The site on XisI, a cyanobacterial protein, posed a problem of mixed chemistry. Acidic side chains and polar loops lay among exposed hydrophobic residues, so a binder had to cover nonpolar surface while finding partners for the charges and hydrogen-bonding groups beside it.

Target sequence: MEKLEKYRQVIRQLLTKIAAVGYSEPNSDVECQFICDTQNDHYQLLDIGWEGFNRIYNCFIHIDIKDGKIWIQQNMTEDDLADELVKMGVEKEDIILGLHAPYKRPYTGYGVA

Starting minibinder, 76 residues: SEEVREALLLFRRQVRRLMKELRRRYPGDEEKFDELQDEVLSIVARLKNQVRRGGGSSEMARLAVSKLREIIASIQ

All structures and binding outcomes described here were predicted by computation, and none was measured.

In the starting model, the binder's first helix paired Arg16 and Arg17 with target Asp47 and Glu51, and laid Met19 against target Met76. Its second helix paired Asp34 and Lys48 with target Lys104 and Glu78. Each round edited the template, meaning the best design up to that point, and was judged against it.

## Round 1: R16E, R23V, E30L, L41I

Were the binder to take on R16E, R23V, E30L and L41I, the predicted result would be a loss of binding. No reliable pose emerged. R16E put an acid where arginine had paired with target Asp47, a plausible source of repulsion, although R23V also removed a hydrogen bond donor to target Gln74.

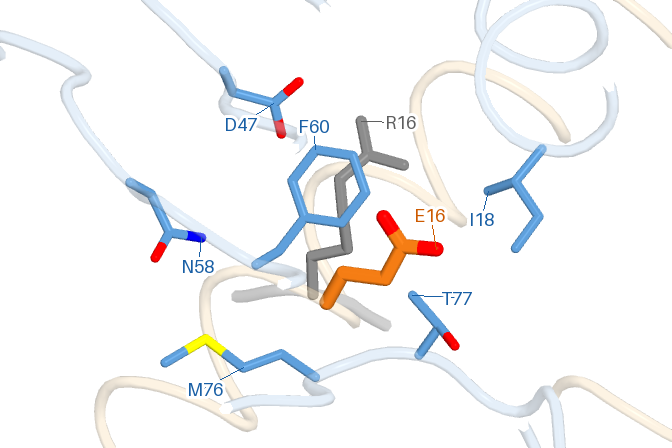
R16E overlaid on the template pose near target Asp47 and Phe60, with the old side chain gray, the new one orange and target residues blue. In every panel, a dashed line is a polar contact in that particular model; the description keeps to bonds found in a majority of the models.

## Round 2: R5W, R16V, R17V, K48T

In the variant with R5W, R16V, R17V and K48T, predicted recognition of the target was poorer. The binder could not be placed with confidence, perhaps because it had surrendered the positive charges that met target Asp47, Glu51 and Glu78. Binder Arg5 had made no consistent contact.

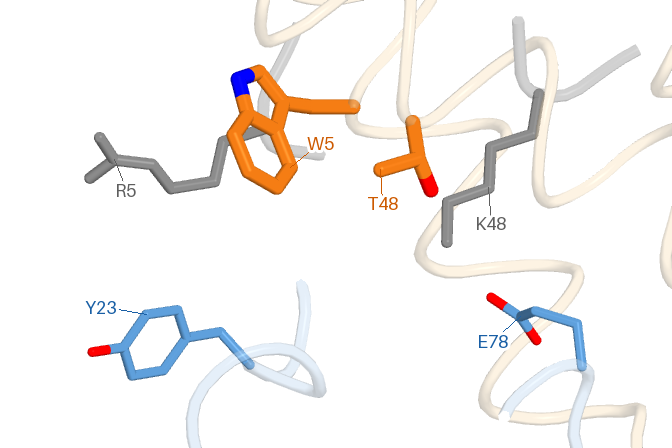
R5W and K48T overlaid on the template pose, with target Tyr23 and Glu78.

## Round 3: R16F, R17A, M19F, K20S

The prediction for R16F, R17A, M19F and K20S was a worse binder, with no dependable pose. These first-helix edits removed salt-bridging arginines and reshaped the side chains lying against target Met76 and Asn58. Lost charge and disturbed packing could not be told apart.

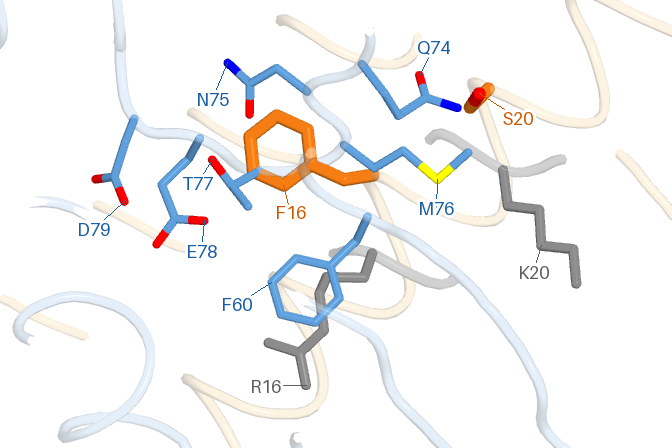
R16F and K20S overlaid on the template pose, with target Phe60, Met76 and Thr77.

## Round 4: R13P, E30P, D34N, Q50R

Adopting R13P, E30P, D34N and Q50R would be expected to weaken binding. The pose became uncertain. Proline lacks a backbone amide hydrogen and may have disrupted either helix, while the side chains that had bonded to target Ser28 and Lys104 were also replaced.

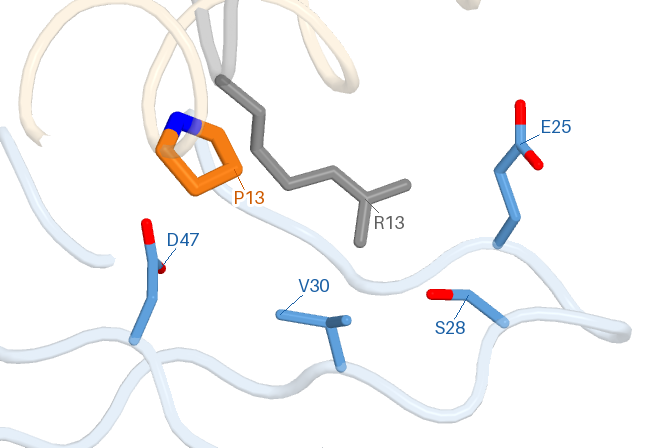
R13P overlaid on the template pose, with target Glu25 and Ser28.

## Round 5: L9Q, R13A, R17S, E31D

With L9Q, R13A, R17S and E31D, modelled recognition was poorer and no clear pose remained. Binder Leu9 had rested on the target loop from Tyr23 to Glu25, and the arginines had reached target Ser28 and Glu51. Any of these losses could have contributed.

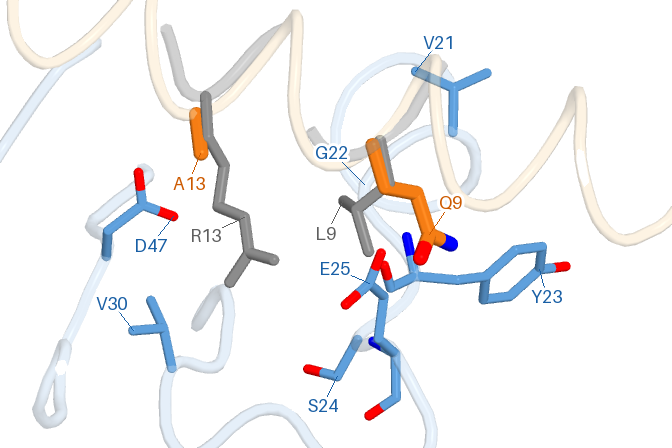
R13A and L9Q overlaid on the template pose, with target Val21 through Glu25.

## Round 6: R17Y

R17Y alone was predicted to make a worse binder, without a trustworthy pose. Neutral tyrosine could not replace the salt bridge to target Glu51, which suggested that this charge pair helped to position the first helix.

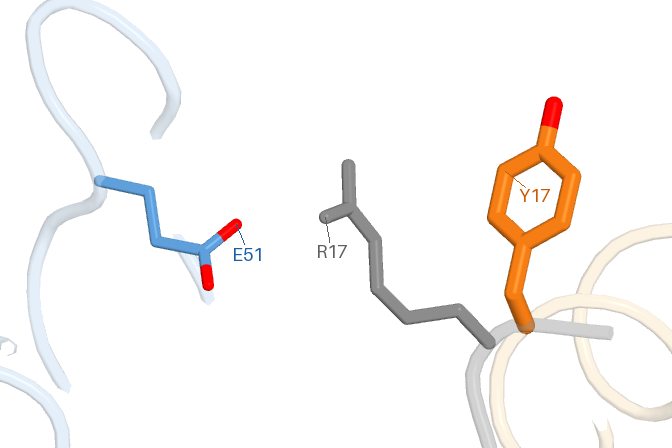
R17Y beside target Glu51.

## Round 7: L10Q

Were the binder to take on L10Q, predicted binding would fall. Binder Leu10 had only grazed target Glu25, so its contacts did not explain why the pose became unreliable.

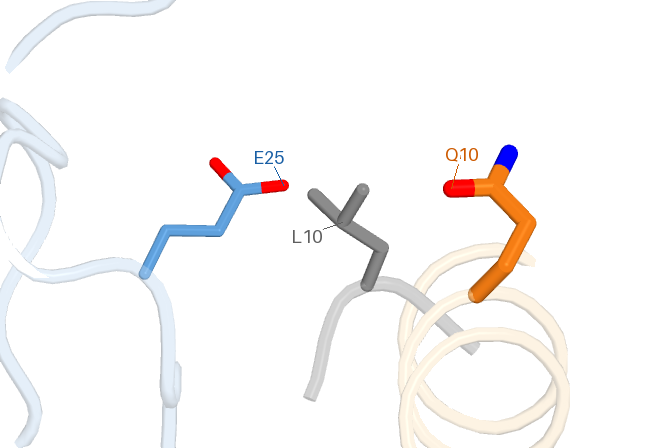
L10Q beside target Glu25.

## Round 8: R13K

In the R13K variant, computed recognition was poorer and the placement uncertain. Binder Arg13 had donated a hydrogen bond to target Ser28. Lysine kept the charge, so arginine's reach or its broad guanidinium group may have mattered.

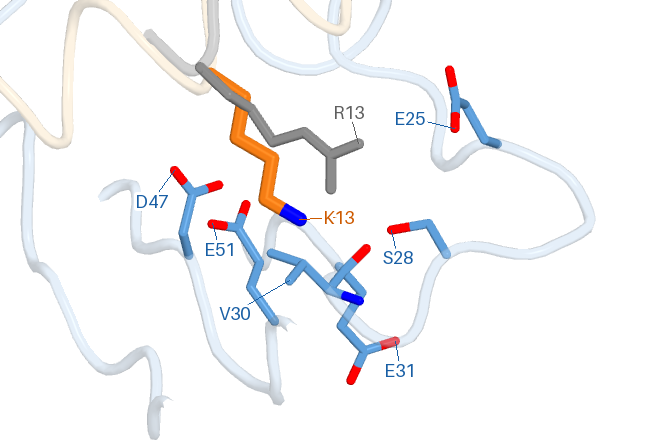
R13K overlaid on the template pose, with target Glu25, Ser28 and Val30.

## Round 9: V15I

The forecast for V15I was a worse binder, lacking a convincing pose. Binder Val15 had sat against target Thr77, where there may have been little room for an extra carbon.

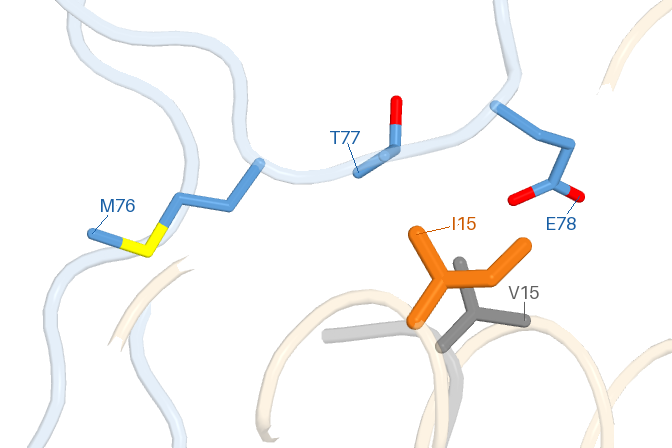
V15I with target Met76, Thr77 and Glu78.

## Round 10: E6Q

Introducing E6Q would leave predicted binding about the same. Binder Glu6 had leaned on target Pro26, whereas glutamine only brushed target Glu25, so this contact early in the first helix seemed dispensable. The starting design remained the template.

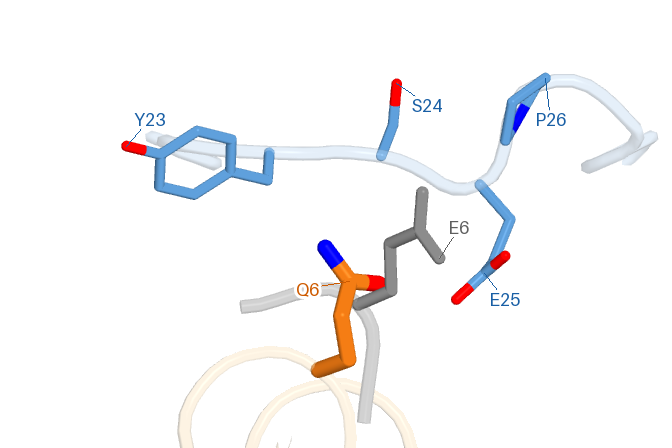
E6Q with target Glu25 and Pro26.

## Round 11: L10Q, R12K, D34E, V44A

In the variant with L10Q, R12K, D34E and V44A, predicted recognition was far better, and all four edits entered the template. Binder Arg12 had hardly reached the target, but Lys12 lay against target Val21 and formed salt bridges with Glu78 and Asp79. Lysine's hydrocarbon stem and charged tip suited that combination. Binder Glu34, a carbon longer than aspartate, kept the bridge to target Lys104 and added hydrogen bonds to the His100 side chain and the backbone of His100 and Ala101. Binder positions 10 and 44 stayed marginal.

The pose also shifted. Binder Arg16 gained a hydrogen bond to the backbone of target Gly22, binder Gln37 bonded to target Gln74, and binder Leu41 met target Met76. The links from binder Arg13 to target Ser28 and from binder Lys48 to target Glu78 disappeared. No edit could be credited individually, and L10Q alone had been unfavorable.

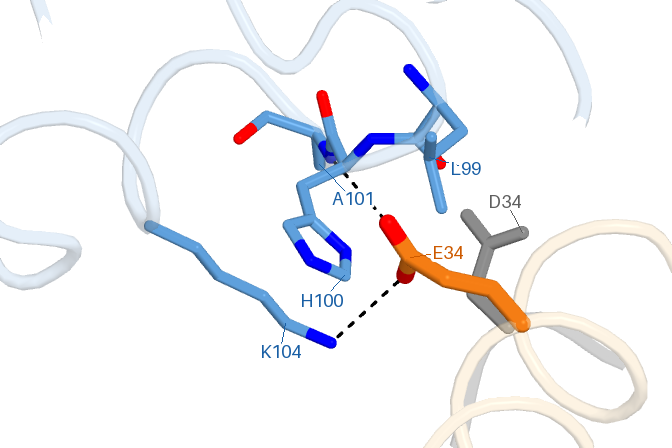
D34E with target His100, Ala101 and Lys104, the old binder overlaid on the new pose.

## Round 12: L9A, K20A, Q37R, A44V

L9A, K20A, Q37R and A44V together were predicted to be roughly neutral and were not kept. The alanines loosened packing on target Val21, Ile56 and Asn58, and binder Arg37 held the backbone of target Asn75 but not Gln74. In a shifted pose, new packing on target Glu78 and Glu25 may have compensated.

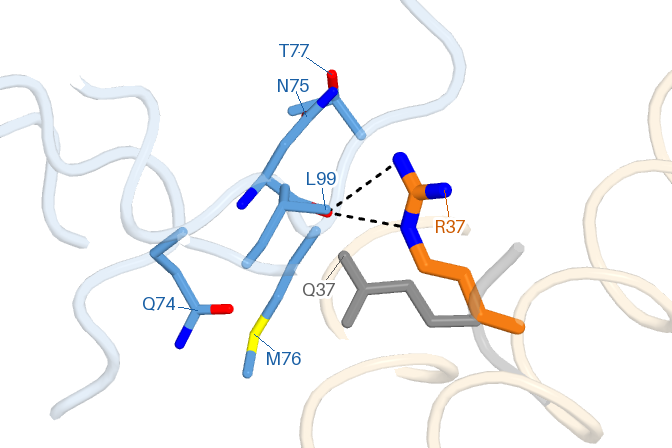
Q37R with target Gln74, Asn75 and Met76.

## Round 13: M19E

Were the binder to take on M19E, the result would be a large loss of predicted binding. Binder Met19 had nestled against target Met76, and the variant had no credible pose. Pressing a carboxylate against that nonpolar side chain would probably strip it of water without offering a partner.

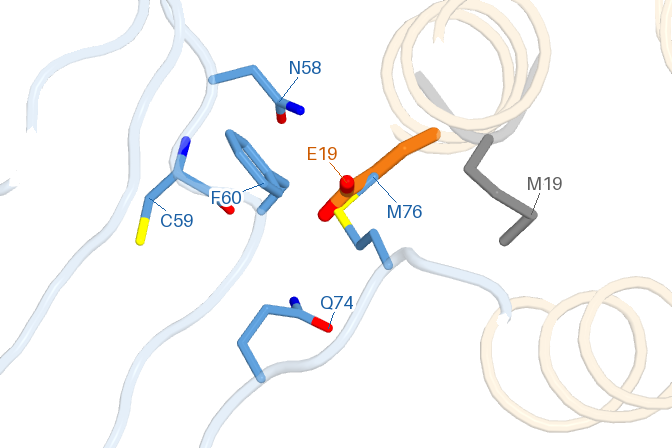
M19E overlaid on the template pose, with target Phe60 and Met76.

## Round 14: L9A

In the L9A variant, predicted recognition was intact, and the template stayed unchanged. Alanine gave up most of leucine's contact with target Val21, while binder Arg17 gained a hydrogen bond to target Tyr23. Bulk at binder position 9 appeared optional in this pose.

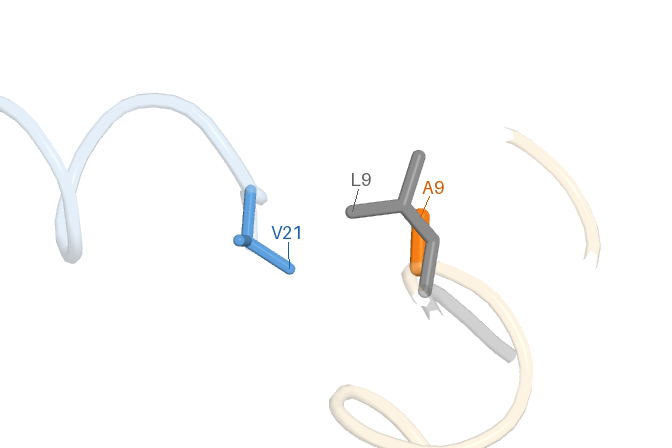
L9A beside target Val21.

## Round 15: R16K

The prediction for R16K was a far worse binder, with no settled pose. Binder Arg16 had simultaneously paired with target Asp47, bonded to the Gly22 backbone and lain against Phe60. Lysine preserved the charge, but its compact amine probably could not do the work of a flat guanidinium group with several hydrogen bond donors.

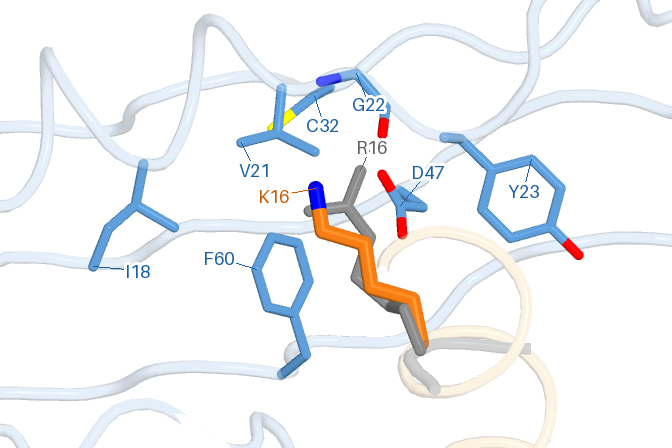
R16K overlaid on the template pose, with target Gly22, Asp47 and Phe60.

## Round 16: K12R, R13K, R16Y, I43S

Taking on K12R, R13K, R16Y and I43S would sharply reduce predicted binding. Binder Arg12 retained the bridges to target Glu78 and Asp79, and binder position 43 stayed clear of the interface. Binder Lys13, however, largely let go of the target loop from Val21 to Glu25. Binder Tyr16 touched target Phe60 and hydrogen-bonded to Asp47 and Asn58, but offered no salt bridge. Rounds 8 and 15 made the replaced arginines the likeliest causes.

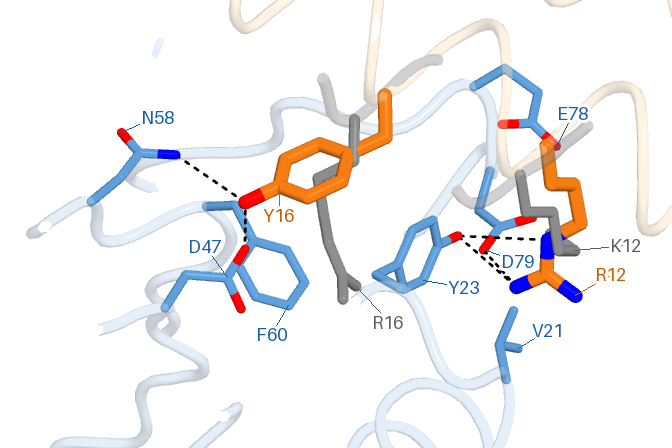
R16Y and K12R with target Asp47, Phe60, Glu78 and Asp79.

## Round 17: D38R

In the D38R variant, modelled recognition was far poorer. Binder Asp38, on the second helix, had hydrogen-bonded to target His100. Arginine lost that bond and brought a positive charge close to target Lys104, so repulsion probably added to the cost.

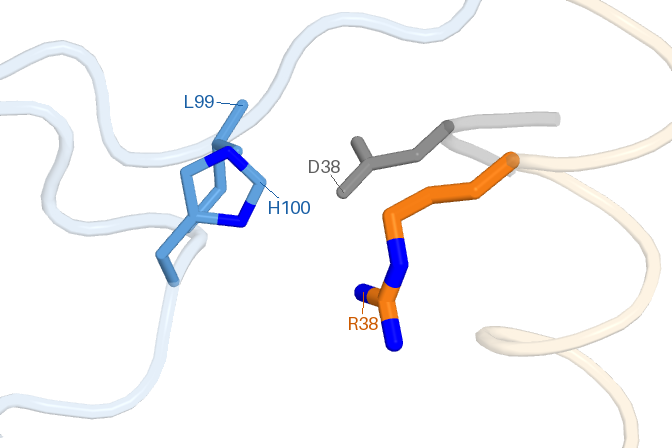
D38R with target Leu99 and His100.

## Round 18: F33Y

F33Y was computed to give a worse binder. Both rings only skimmed target Met76. Packing increased elsewhere, while binder Glu31 lost its hydrogen bond to target Tyr103 and binder Glu34 its bonds to the target backbone. The added hydroxyl may have nudged the second helix, but the contacts gave no clear explanation.

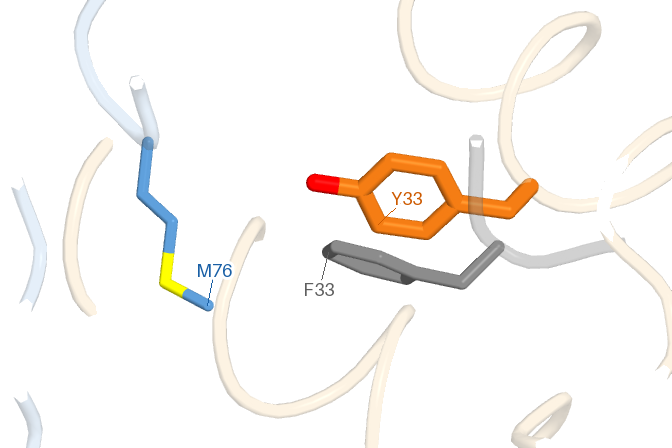
F33Y beside target Met76.

## Round 19: K20W

Were the binder to take on K20W, the result would be an improvement in predicted binding, and this edit joined the template. Binder Lys20 had lain across target Ile56 and Asn58. Tryptophan kept those contacts and extended to target Asn54, its broad ring probably covering the strand more fully. The gain came despite the loss of binder Arg13's salt bridge to target Glu25 and binder Glu34's bonds to the target backbone, suggesting that these were not essential.

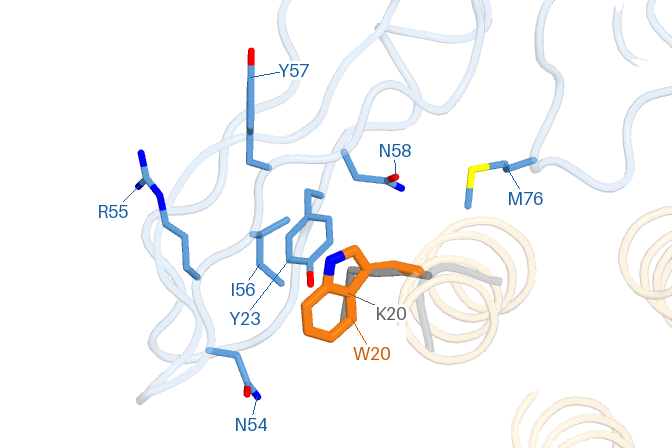
K20W with target Asn54, Ile56 and Asn58.

## What the predictions favored

The best design carried L10Q, R12K, K20W, D34E and V44A. Its interface was modelled with confidence, and its predicted binding was far better than at the start.

Best sequence: SEEVREALLQFKRQVRRLMWELRRRYPGDEEKFEELQDEVLSIAARLKNQVRRGGGSSEMARLAVSKLREIIASIQ

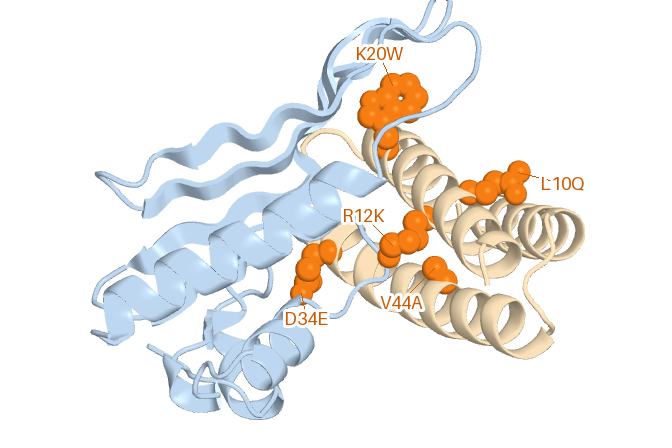
The whole final complex, with the target pale blue, the binder pale orange and side chains that differ from the start as orange spheres.

The predictions favored a first helix with particular basic side chains facing the target's acids. The clearest requirement was arginine at binder position 16, against target Asp47, Gly22 and Phe60. Binder Arg17 paired with target Glu51, and binder Arg13 held target Val21 and Ser24. Binder Lys12 bridged to target Glu78 and Asp79, joined in the final model by Lys48 from the second helix.

They also favored nonpolar cover for target Met76, supplied by binder Met19, Phe33 and Leu41, and tryptophan at binder position 20 over the strand around target Ile56. Binder Gln37 added hydrogen bonds to target Gln74 and Asn75. Binder positions 6 and 9 tolerated the single edits tried.

The binder changes to avoid, by these predictions, were lysine in place of Arg13 or Arg16, loss of the charge at 17, an acid at 19, and a positive charge at 38 near target Lys104. Even the small additions of V15I and F33Y were disfavored on the templates where they were tried.